# A nanobody against a Melainabacteria C-methyltransferase domain-containing protein

The binder covers a surface of helices and loops, with hydrophobic patches next to acidic residues. It belongs to a C-methyltransferase domain-containing protein from Candidatus Melainabacteria, possibly shown here as a single domain. Every structure and binding effect described is a computational prediction, not a measurement.

Target sequence: MYKTKEEILDYLRKTGFQKRLDKLIKKYKGQKVIIYGGGGIFFETILENYDLSGFNIIGLSDIRFKDNEEYKGFKTFAPASIKAQNPDVVLIATLESAIIEDYFEDELFPEHGKFKYEPFVQTSFIELIKALF

Starting nanobody: QVQLQESGGGLVQAGGSLRLSCAASGSKISNLMMGWYRQAPGKEREQVAGIIGRYKTYYADSVKGRFTISRDNDTVYLQMNSLKPEDTAVYYCAAVQFDINRGIFTESYWGQGTQVTVSS

Structure prediction before any mutation:
Amino acid sequence: MYKTKEEILDYLRKTGFQKRLDKLIKKYKGQKVIIYGGGGIFFETILENYDLSGFNIIGLSDIRFKDNEEYKGFKTFAPASIKAQNPDVVLIATLESAIIEDYFEDELFPEHGKFKYEPFVQTSFIELIKALF
Amino acid sequence: QVQLQESGGGLVQAGGSLRLSCAASGSKISNLMMGWYRQAPGKEREQVAGIIGRYKTYYADSVKGRFTISRDNDTVYLQMNSLKPEDTAVYYCAAVQFDINRGIFTESYWGQGTQVTVSS
């Protein structure tokens, strides 16, 4: 159930993550990117197996991060500080972004302001249900 | 550890309606991907409907326009309208835990099932 790096990597390959990655790099060329979920195994697997150098990643955010620390060579930000960094987009690096999107819309945005976000990994809801059950 | 309890099954005539409920305990329902599955005699278990987060839903083609999945804080519902004899099955509630700190799905849980019988 996508708990190990091996399972996650297999999922990324089966769902064509390289094509998604190429599209996102082209879409956000030269723009400021923050990765949400940057402290998680899903992002770690991406970082270890895919070339992200085409992005201008200004930092990582995660529910567990504090401002202006470092993780895996990237500056970190608490979720409350994301808006202040004025990112052009926040890419959500989780298997499914819907719950994170709800957290942004319901918890974060009312207090700290809105920012643009998009799933880093895109998958069919049908395929997700089949893989998890 | 999440526990799921289905209710609302029964016998209904074709064209009728039933509302299934699945009460979840042991986790916030907002941290679950939940769905309804069904299994008819002699057939494989099949997906009926699913919900993740507050608004993202899925329906099998065979039930689109007739069934509606919804939720409140601790319960997921399946409103089944215009029921047909081929909807006869044991309906199962299922959930998968989302670990917001790790950004992944972890444990899965199944209810005991509730029988729905649609007579012609």
């Amino acid at each position: 159930m996508y708990k190990t790096k091996e399972e996650i990597l297999d999922y990324l390959r089966k769902t064509g993550f390289q094509k998604r990655l190429d599209k996102l790099i082209k879409k956000y060329k030269g723009q400021k990117v923050i990765i949400y979920g940057g402290g998680g195994i899903f992002f770690e697997t991406i970082l270890e197996n895919y070339d992200l150098s085409g992005f201008n990643i200004i930092g990582l955010s995660d529910i567990r991060f504090k401002d202006n620390e470092e993780y895996k060579g990237f500056k970190t930000f608490a979720p409350a500080s994301i808006k202040a960094q004025n990112p052009d987009v926040v890419l959500i690096a989780t298997l499914e972004s819907a719950i994170i999107e709800d957290y942004f819309e319901d918890e974060l945005f009312p207090e700290h302001g809105k920012f643009k976000y998009e799933p880093f990994v895109q998958t069919s809801f049908i395929e997700l249900i089949k893989a998890l059950f | 550890q999440v526990q799921l309890q289905e209710s609302g099954g029964g016998l209904v005539q074709a064209g009728g309606s039933l509302r299934l409920s699945c009460a979840a305990s042991g986790s916030k329902i907002s941290n679950l991907m939940m769905g309804w599955y069904r299994q008819a005699p002699g057939k494989e278990r099949e997906q009926v409907a699913g919900i993740i987060g507050r608004y993202k839903t899925y329906y099998a083609d065979s039930v689109k326009g007739r069934f509606t999945i919804s939720r409140d804080n601790d319960t997921v519902y399946l409103q089944m309208n215009s029921l047909k004899p081929e909807d006869t099955a044991v309906y199962y509630c299922a959930a998968v835990q989302f670990d917001i700190n790790r950004g992944i799905f972890t444990e899965s849980y199944w209810g005991q099932g509730t029988q729905v019988t649609v007579s012609s």

Numbering is sequential along each chain, with no antibody scheme. CDR3 lies across target Leu95, Ile99, Ile100 and Leu132, CDR2 faces target Glu96, Asp102 and Asp106, and the framework covers target Phe133. All mutations are in the binder.

## Step 1: p.Ile100Met and p.Asn101Gly

Is this double mutant worse at binding than the starting design?

Prediction: No, it is better, and both mutations carry forward.

In CDR3, Met100 keeps the contact with target Ile100 and also reaches target Tyr103. Gly101 gives up side-chain packing against target Ile63 and Arg64 but retains the backbone hydrogen bond to Arg64. Binder Phe105 adds target Ile99. Methionine's reach may help, though neither mutation can be credited alone.

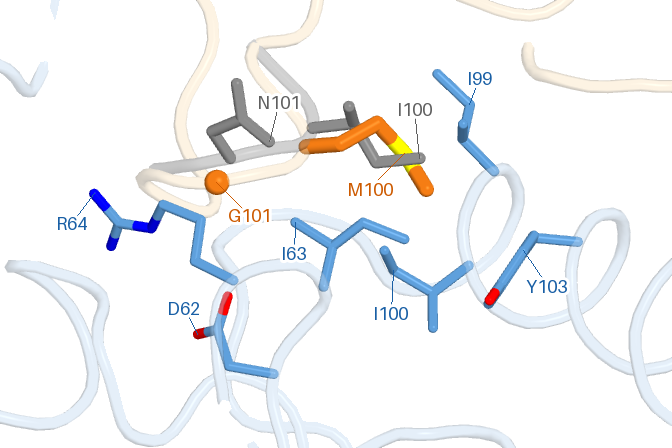
p.Ile100Met and p.Asn101Gly near target Ile63, Arg64, Ile100 and Tyr103, with old side chains gray, new ones orange and target residues blue. The close-ups each come from a single predicted structure, whose polar contacts are dashed; only those that persist from model to model count as bonds in the text.

## Step 2: p.Glu107Ile

Imagine the best design so far with only p.Glu107Ile added. How does its affinity compare?

Prediction: It is lower, so Glu107 stays.

Neither side chain at this CDR3 position touches the target consistently. Yet binder Gly101 loses its hydrogen bond to target Arg64, and binder Phe105 loses target Ile99, suggesting an indirect effect on the loop.

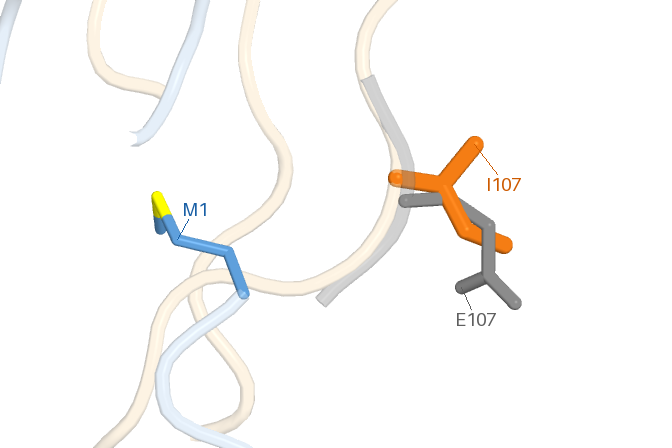
p.Glu107Ile with target Met1.

## Step 3: p.Phe98Tyr and p.Arg102Tyr

Does this variant outperform the best design so far in binding?

Prediction: No, it underperforms, and both mutations are dropped.

In CDR3, Phe98 rests against target Thr94, Ile99 and Ile100. Tyr98 hydrogen-bonds to target Thr94 and the Glu96 backbone but loses Ile100. Tyr102 leans on target Arg64, which Arg102 only grazes, and binder Phe105 loses target Ile99. The new bonds may not repay the lost packing, but either mutation could be responsible.

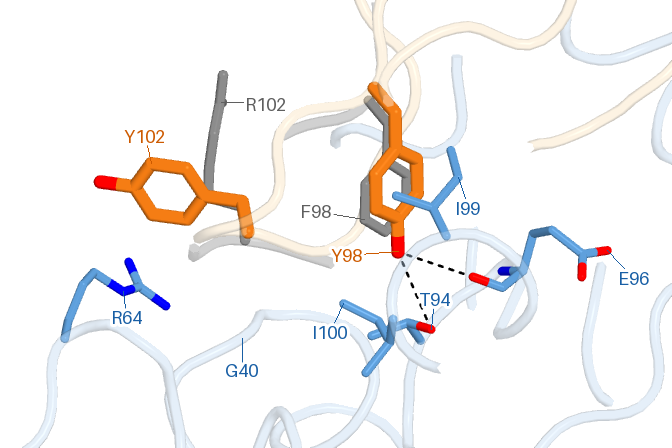
p.Phe98Tyr and p.Arg102Tyr with target Arg64, Thr94, Glu96, Ile99 and Ile100.

## Step 4: p.Phe105Ile

Does p.Phe105Ile make a worse binder than the best design so far?

Prediction: Yes, far worse. Phe105 stays.

This CDR3 ring spans target Leu95, Glu96, Ile99, Leu128 and Leu132. Isoleucine reaches only Leu95 and Met1, and some CDR2 packing also disappears. It is hydrophobic too, but probably too small to bridge the two target helices.

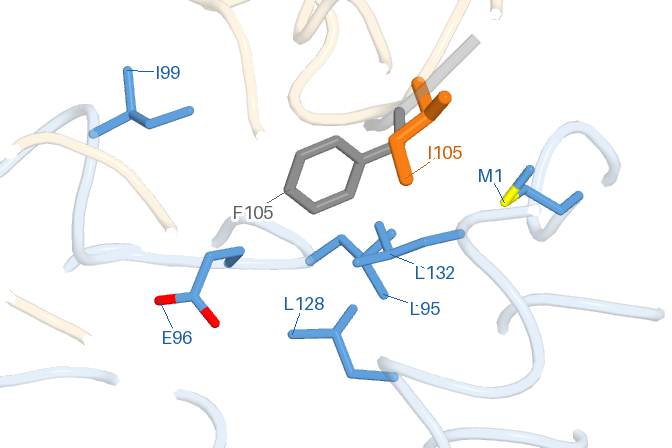
p.Phe105Ile among target Met1, Leu95, Glu96, Ile99, Leu128 and Leu132.

## Step 5: p.Ile52Met

Suppose only p.Ile52Met distinguishes a variant from the best design so far. What happens to affinity?

Prediction: It falls, and the mutation is dropped.

In CDR2, Ile52 touches target Glu96, Ala98 and Ile99. Methionine exchanges Ala98 for Phe125. That swap does not explain the result, though a long, flexible chain may fit here less well than a branched one.

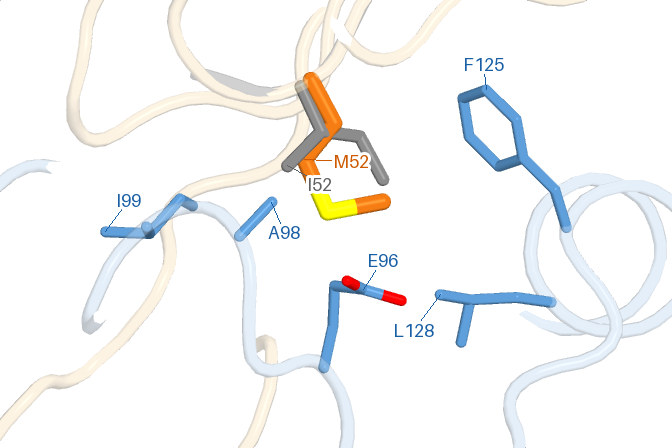
p.Ile52Met beside target Glu96, Ala98, Ile99 and Phe125.

## Step 6: p.Phe98Gln

Is it fair to say that p.Phe98Gln binds better than the best design so far?

Prediction: No, it falls far short. Phe98 stays.

Glutamine hydrogen-bonds to the backbone of target Glu96 but gives up the ring's packing against target Thr94, Ile99 and Ile100. Binder Phe105 also loses Ile99. A polar bond seems a poor substitute for covering this largely nonpolar patch.

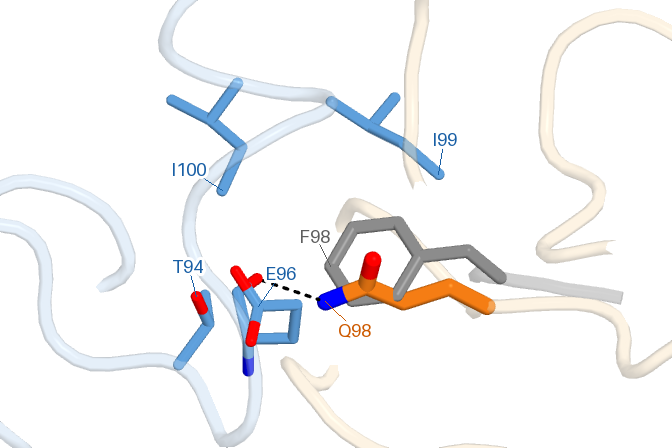
p.Phe98Gln with target Thr94, Glu96, Ile99 and Ile100.

## Step 7: p.Met100Val

Is the p.Met100Val variant a weaker binder than the best design so far?

Prediction: Yes, it is weaker, so Met100 stays.

Valine touches target Ile63 in place of target Ile100 and Tyr103, and binder Phe105 loses target Ile99. New contacts from binder Met33 and Tyr58 apparently do not compensate. As step 1 suggests, this position seems to reward reach.

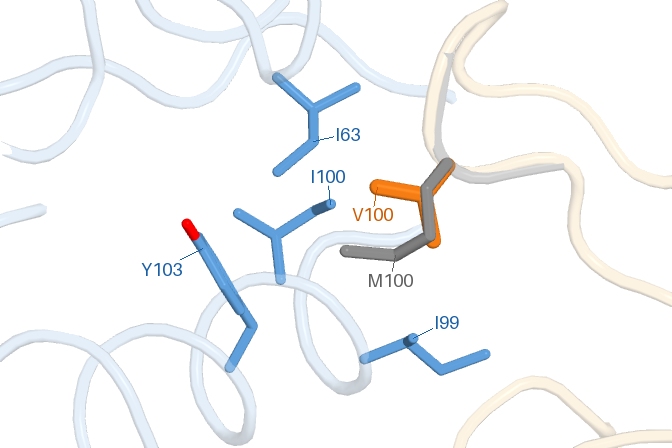
p.Met100Val with target Ile63, Ile100 and Tyr103.

## Step 8: p.Gly53Asn

Picture the best design so far carrying p.Gly53Asn. Where does its affinity stand?

Prediction: It is lower, and Gly53 stays.

This CDR2 glycine only brushes target Ile99 and Asp102. Asparagine touches and hydrogen-bonds to Asp102, but binder Arg54 loses its own packing and backbone hydrogen bond there, and binder Ile52 loses target Ala98. A side chain here may displace its neighbours.

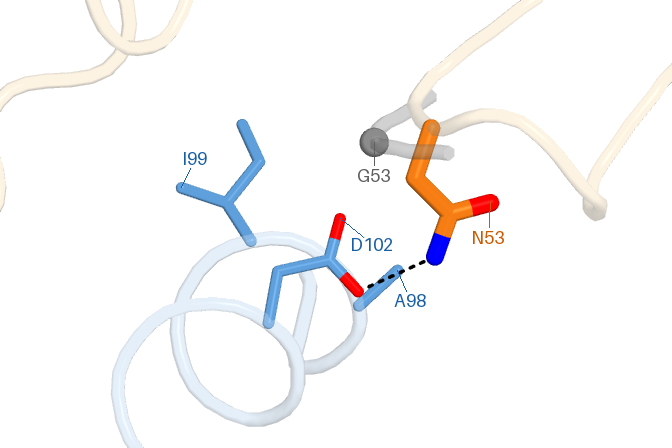
p.Gly53Asn beside target Ala98, Ile99 and Asp102.

## Step 9: p.Ile52Val

Does p.Ile52Val outdo the best design so far in binding?

Prediction: Yes, it does, and Val52 carries forward.

Valine keeps target Glu96 and Ile99 and trades Ala98 for Phe125. Methionine has the same partners in step 5 with the opposite outcome, so contacts alone cannot explain this. A compact, branched side chain may simply fit best.

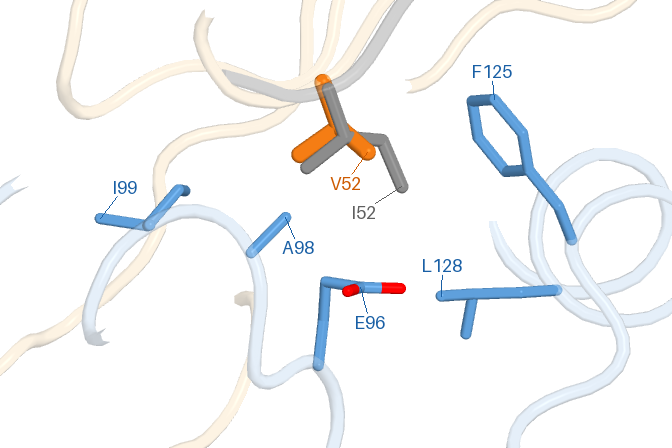
p.Ile52Val beside target Glu96, Ala98, Ile99 and Phe125.

## Step 10: p.Val96Ala

Is p.Val96Ala worse at binding than the best design so far?

Prediction: No, it is about equivalent. Val96 stays.

Both side chains at this CDR3 position touch target Leu132 and Phe133. Binder Ser108 gains a hydrogen bond to the Leu132 backbone, while binder Lys56 loses packing against target Glu96. Valine's extra bulk appears dispensable.

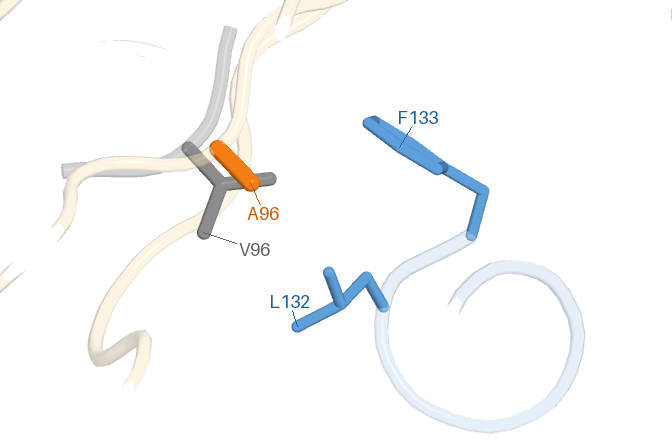
p.Val96Ala against target Leu132 and Phe133.

## Step 11: p.Arg54Asn and p.Phe98Leu

Imagine adding p.Arg54Asn and p.Phe98Leu to the best design so far. How does affinity compare?

Prediction: It is much lower, and both are dropped.

In CDR2, Asn54 keeps the backbone hydrogen bond to target Asp102 but lacks arginine's salt bridge with target Asp106. Leu98 retains target Ile99 and loses Thr94 and Ile100. Both losses could matter, despite scattered new contacts elsewhere, and their shares cannot be separated.

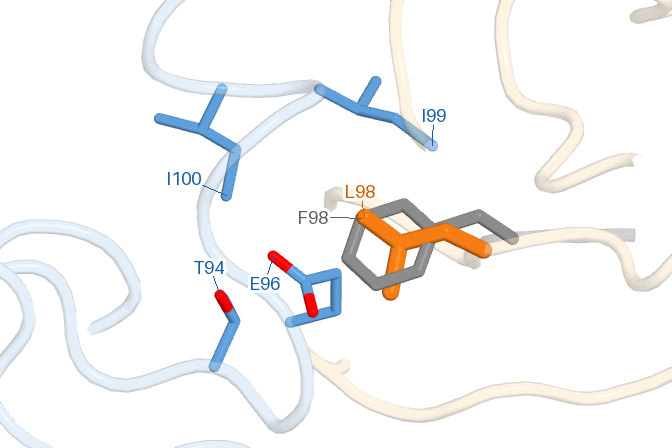
p.Phe98Leu with target Thr94, Glu96, Ile99 and Ile100.

## Step 12: p.Phe98Met

Would you expect p.Phe98Met to outperform the best design so far in binding?

Prediction: It underperforms by a wide margin, so Phe98 stays.

Methionine still touches target Ile99 and Ile100 but misses Thr94. Together with the other substitutions here, this suggests that the site needs a flat, nonpolar ring, and that hydrophobicity alone is not enough.

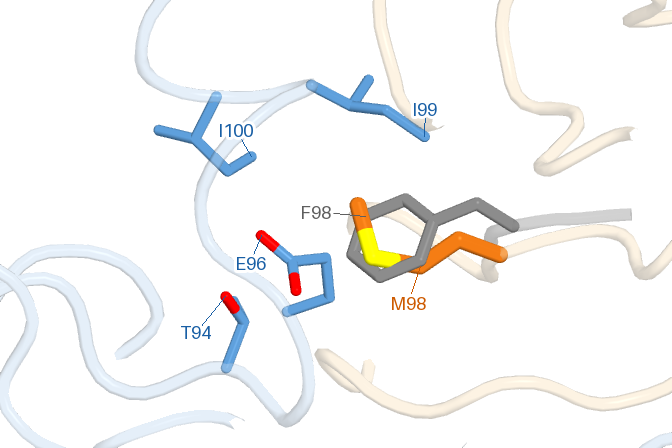
p.Phe98Met with target Thr94, Ile99 and Ile100.

## Step 13: p.Leu32Ile and p.Gly53Ser

Does this pair bind less well than the best design so far?

Prediction: Yes, much less well. Both are dropped.

In CDR1, Ile32 loses leucine's faint contact with target Ile99, which binder Asn31 now touches. Ser53 only skims target Ala98 and Asp102. As in step 8, binder Arg54 loses its backbone hydrogen bond to Asp102. That points toward position 53, but Ile32 may also contribute.

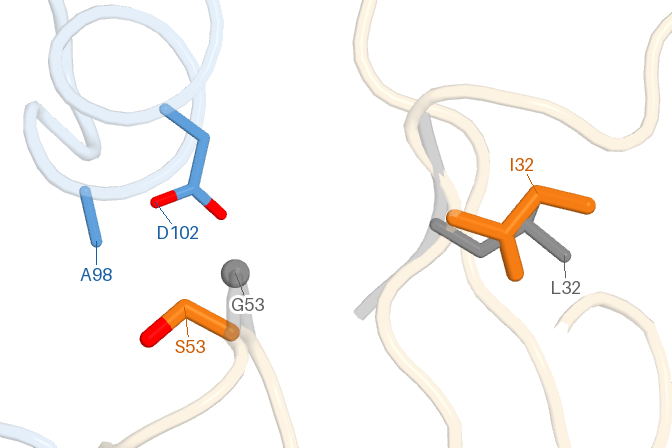
p.Leu32Ile and p.Gly53Ser with target Ala98 and Asp102.

## Step 14: p.Thr106Tyr

Take a variant differing from the best design so far only by p.Thr106Tyr. How does its affinity compare?

Prediction: It is far lower, and Thr106 stays.

Both residues at this CDR3 position form a backbone hydrogen bond to target Lys3, and binder Val96 gains target Met1. These contacts do not account for the drop.

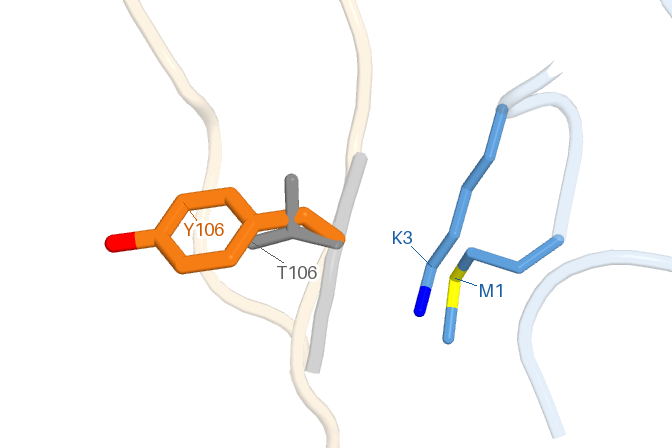
p.Thr106Tyr near target Met1 and Lys3.

## Step 15: p.Asn31Arg

Can we say that p.Asn31Arg binds better than the best design so far?

Prediction: Yes, and Arg31 carries forward.

In CDR1, Asn31 makes only glancing contact with target Ile99. Arginine forms a salt bridge with target Glu107. Its length and positive charge probably let it use an acidic residue beyond asparagine's reach.

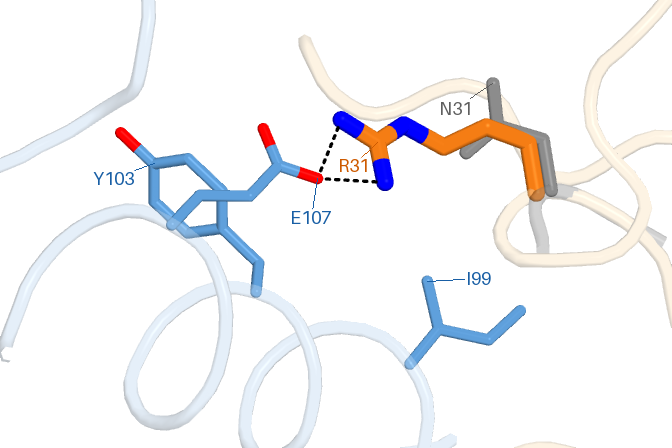
p.Asn31Arg with target Ile99, Tyr103 and Glu107.

## The resulting design

The best design overall carries p.Asn31Arg, p.Ile52Val, p.Ile100Met and p.Asn101Gly. It is predicted to bind far better than the start, with a confidently modelled interface.

Final sequence: QVQLQESGGGLVQAGGSLRLSCAASGSKISRLMMGWYRQAPGKEREQVAGIVGRYKTYYADSVKGRFTISRDNDTVYLQMNSLKPEDTAVYYCAAVQFDMGRGIFTESYWGQGTQVTVSS

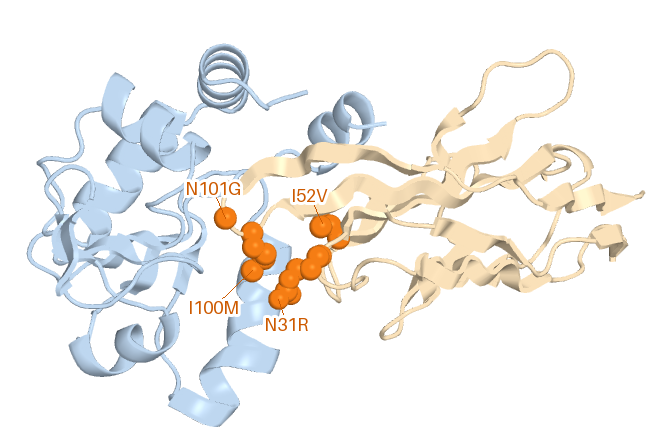
The whole complex, with the target pale blue, the binder pale orange and side chains that differ from the start as orange spheres.

## What this target wants from a binder

The predictions favor a hydrophobic core built on phenylalanine at binder positions 98 and 105. The first covers target Thr94, Ile99 and Ile100, and the second spans target Leu95, Ile99, Leu128 and Leu132. Around them, they favor a long methionine at binder position 100, reaching target Tyr103, and a compact valine at 52. Binder position 96 accepts valine or alanine. Binder Met33, Tyr37, Tyr58 and Trp110 cover the target's C-terminal end, though their importance is untested.

At the acidic edge, the predictions favor positive charge, most clearly binder Arg31 opposite target Glu107. Binder Arg54 and Lys56 also pair with target Asp106 and Glu96, but neither is tested alone.

They disfavor shrinking either phenylalanine, trading hydrophobic packing for hydrogen bonds, and adding a side chain at binder Gly53. Tyrosine at binder position 106 and isoleucine at 107 also lower predicted affinity, so a side chain with little direct contact is not necessarily free to change.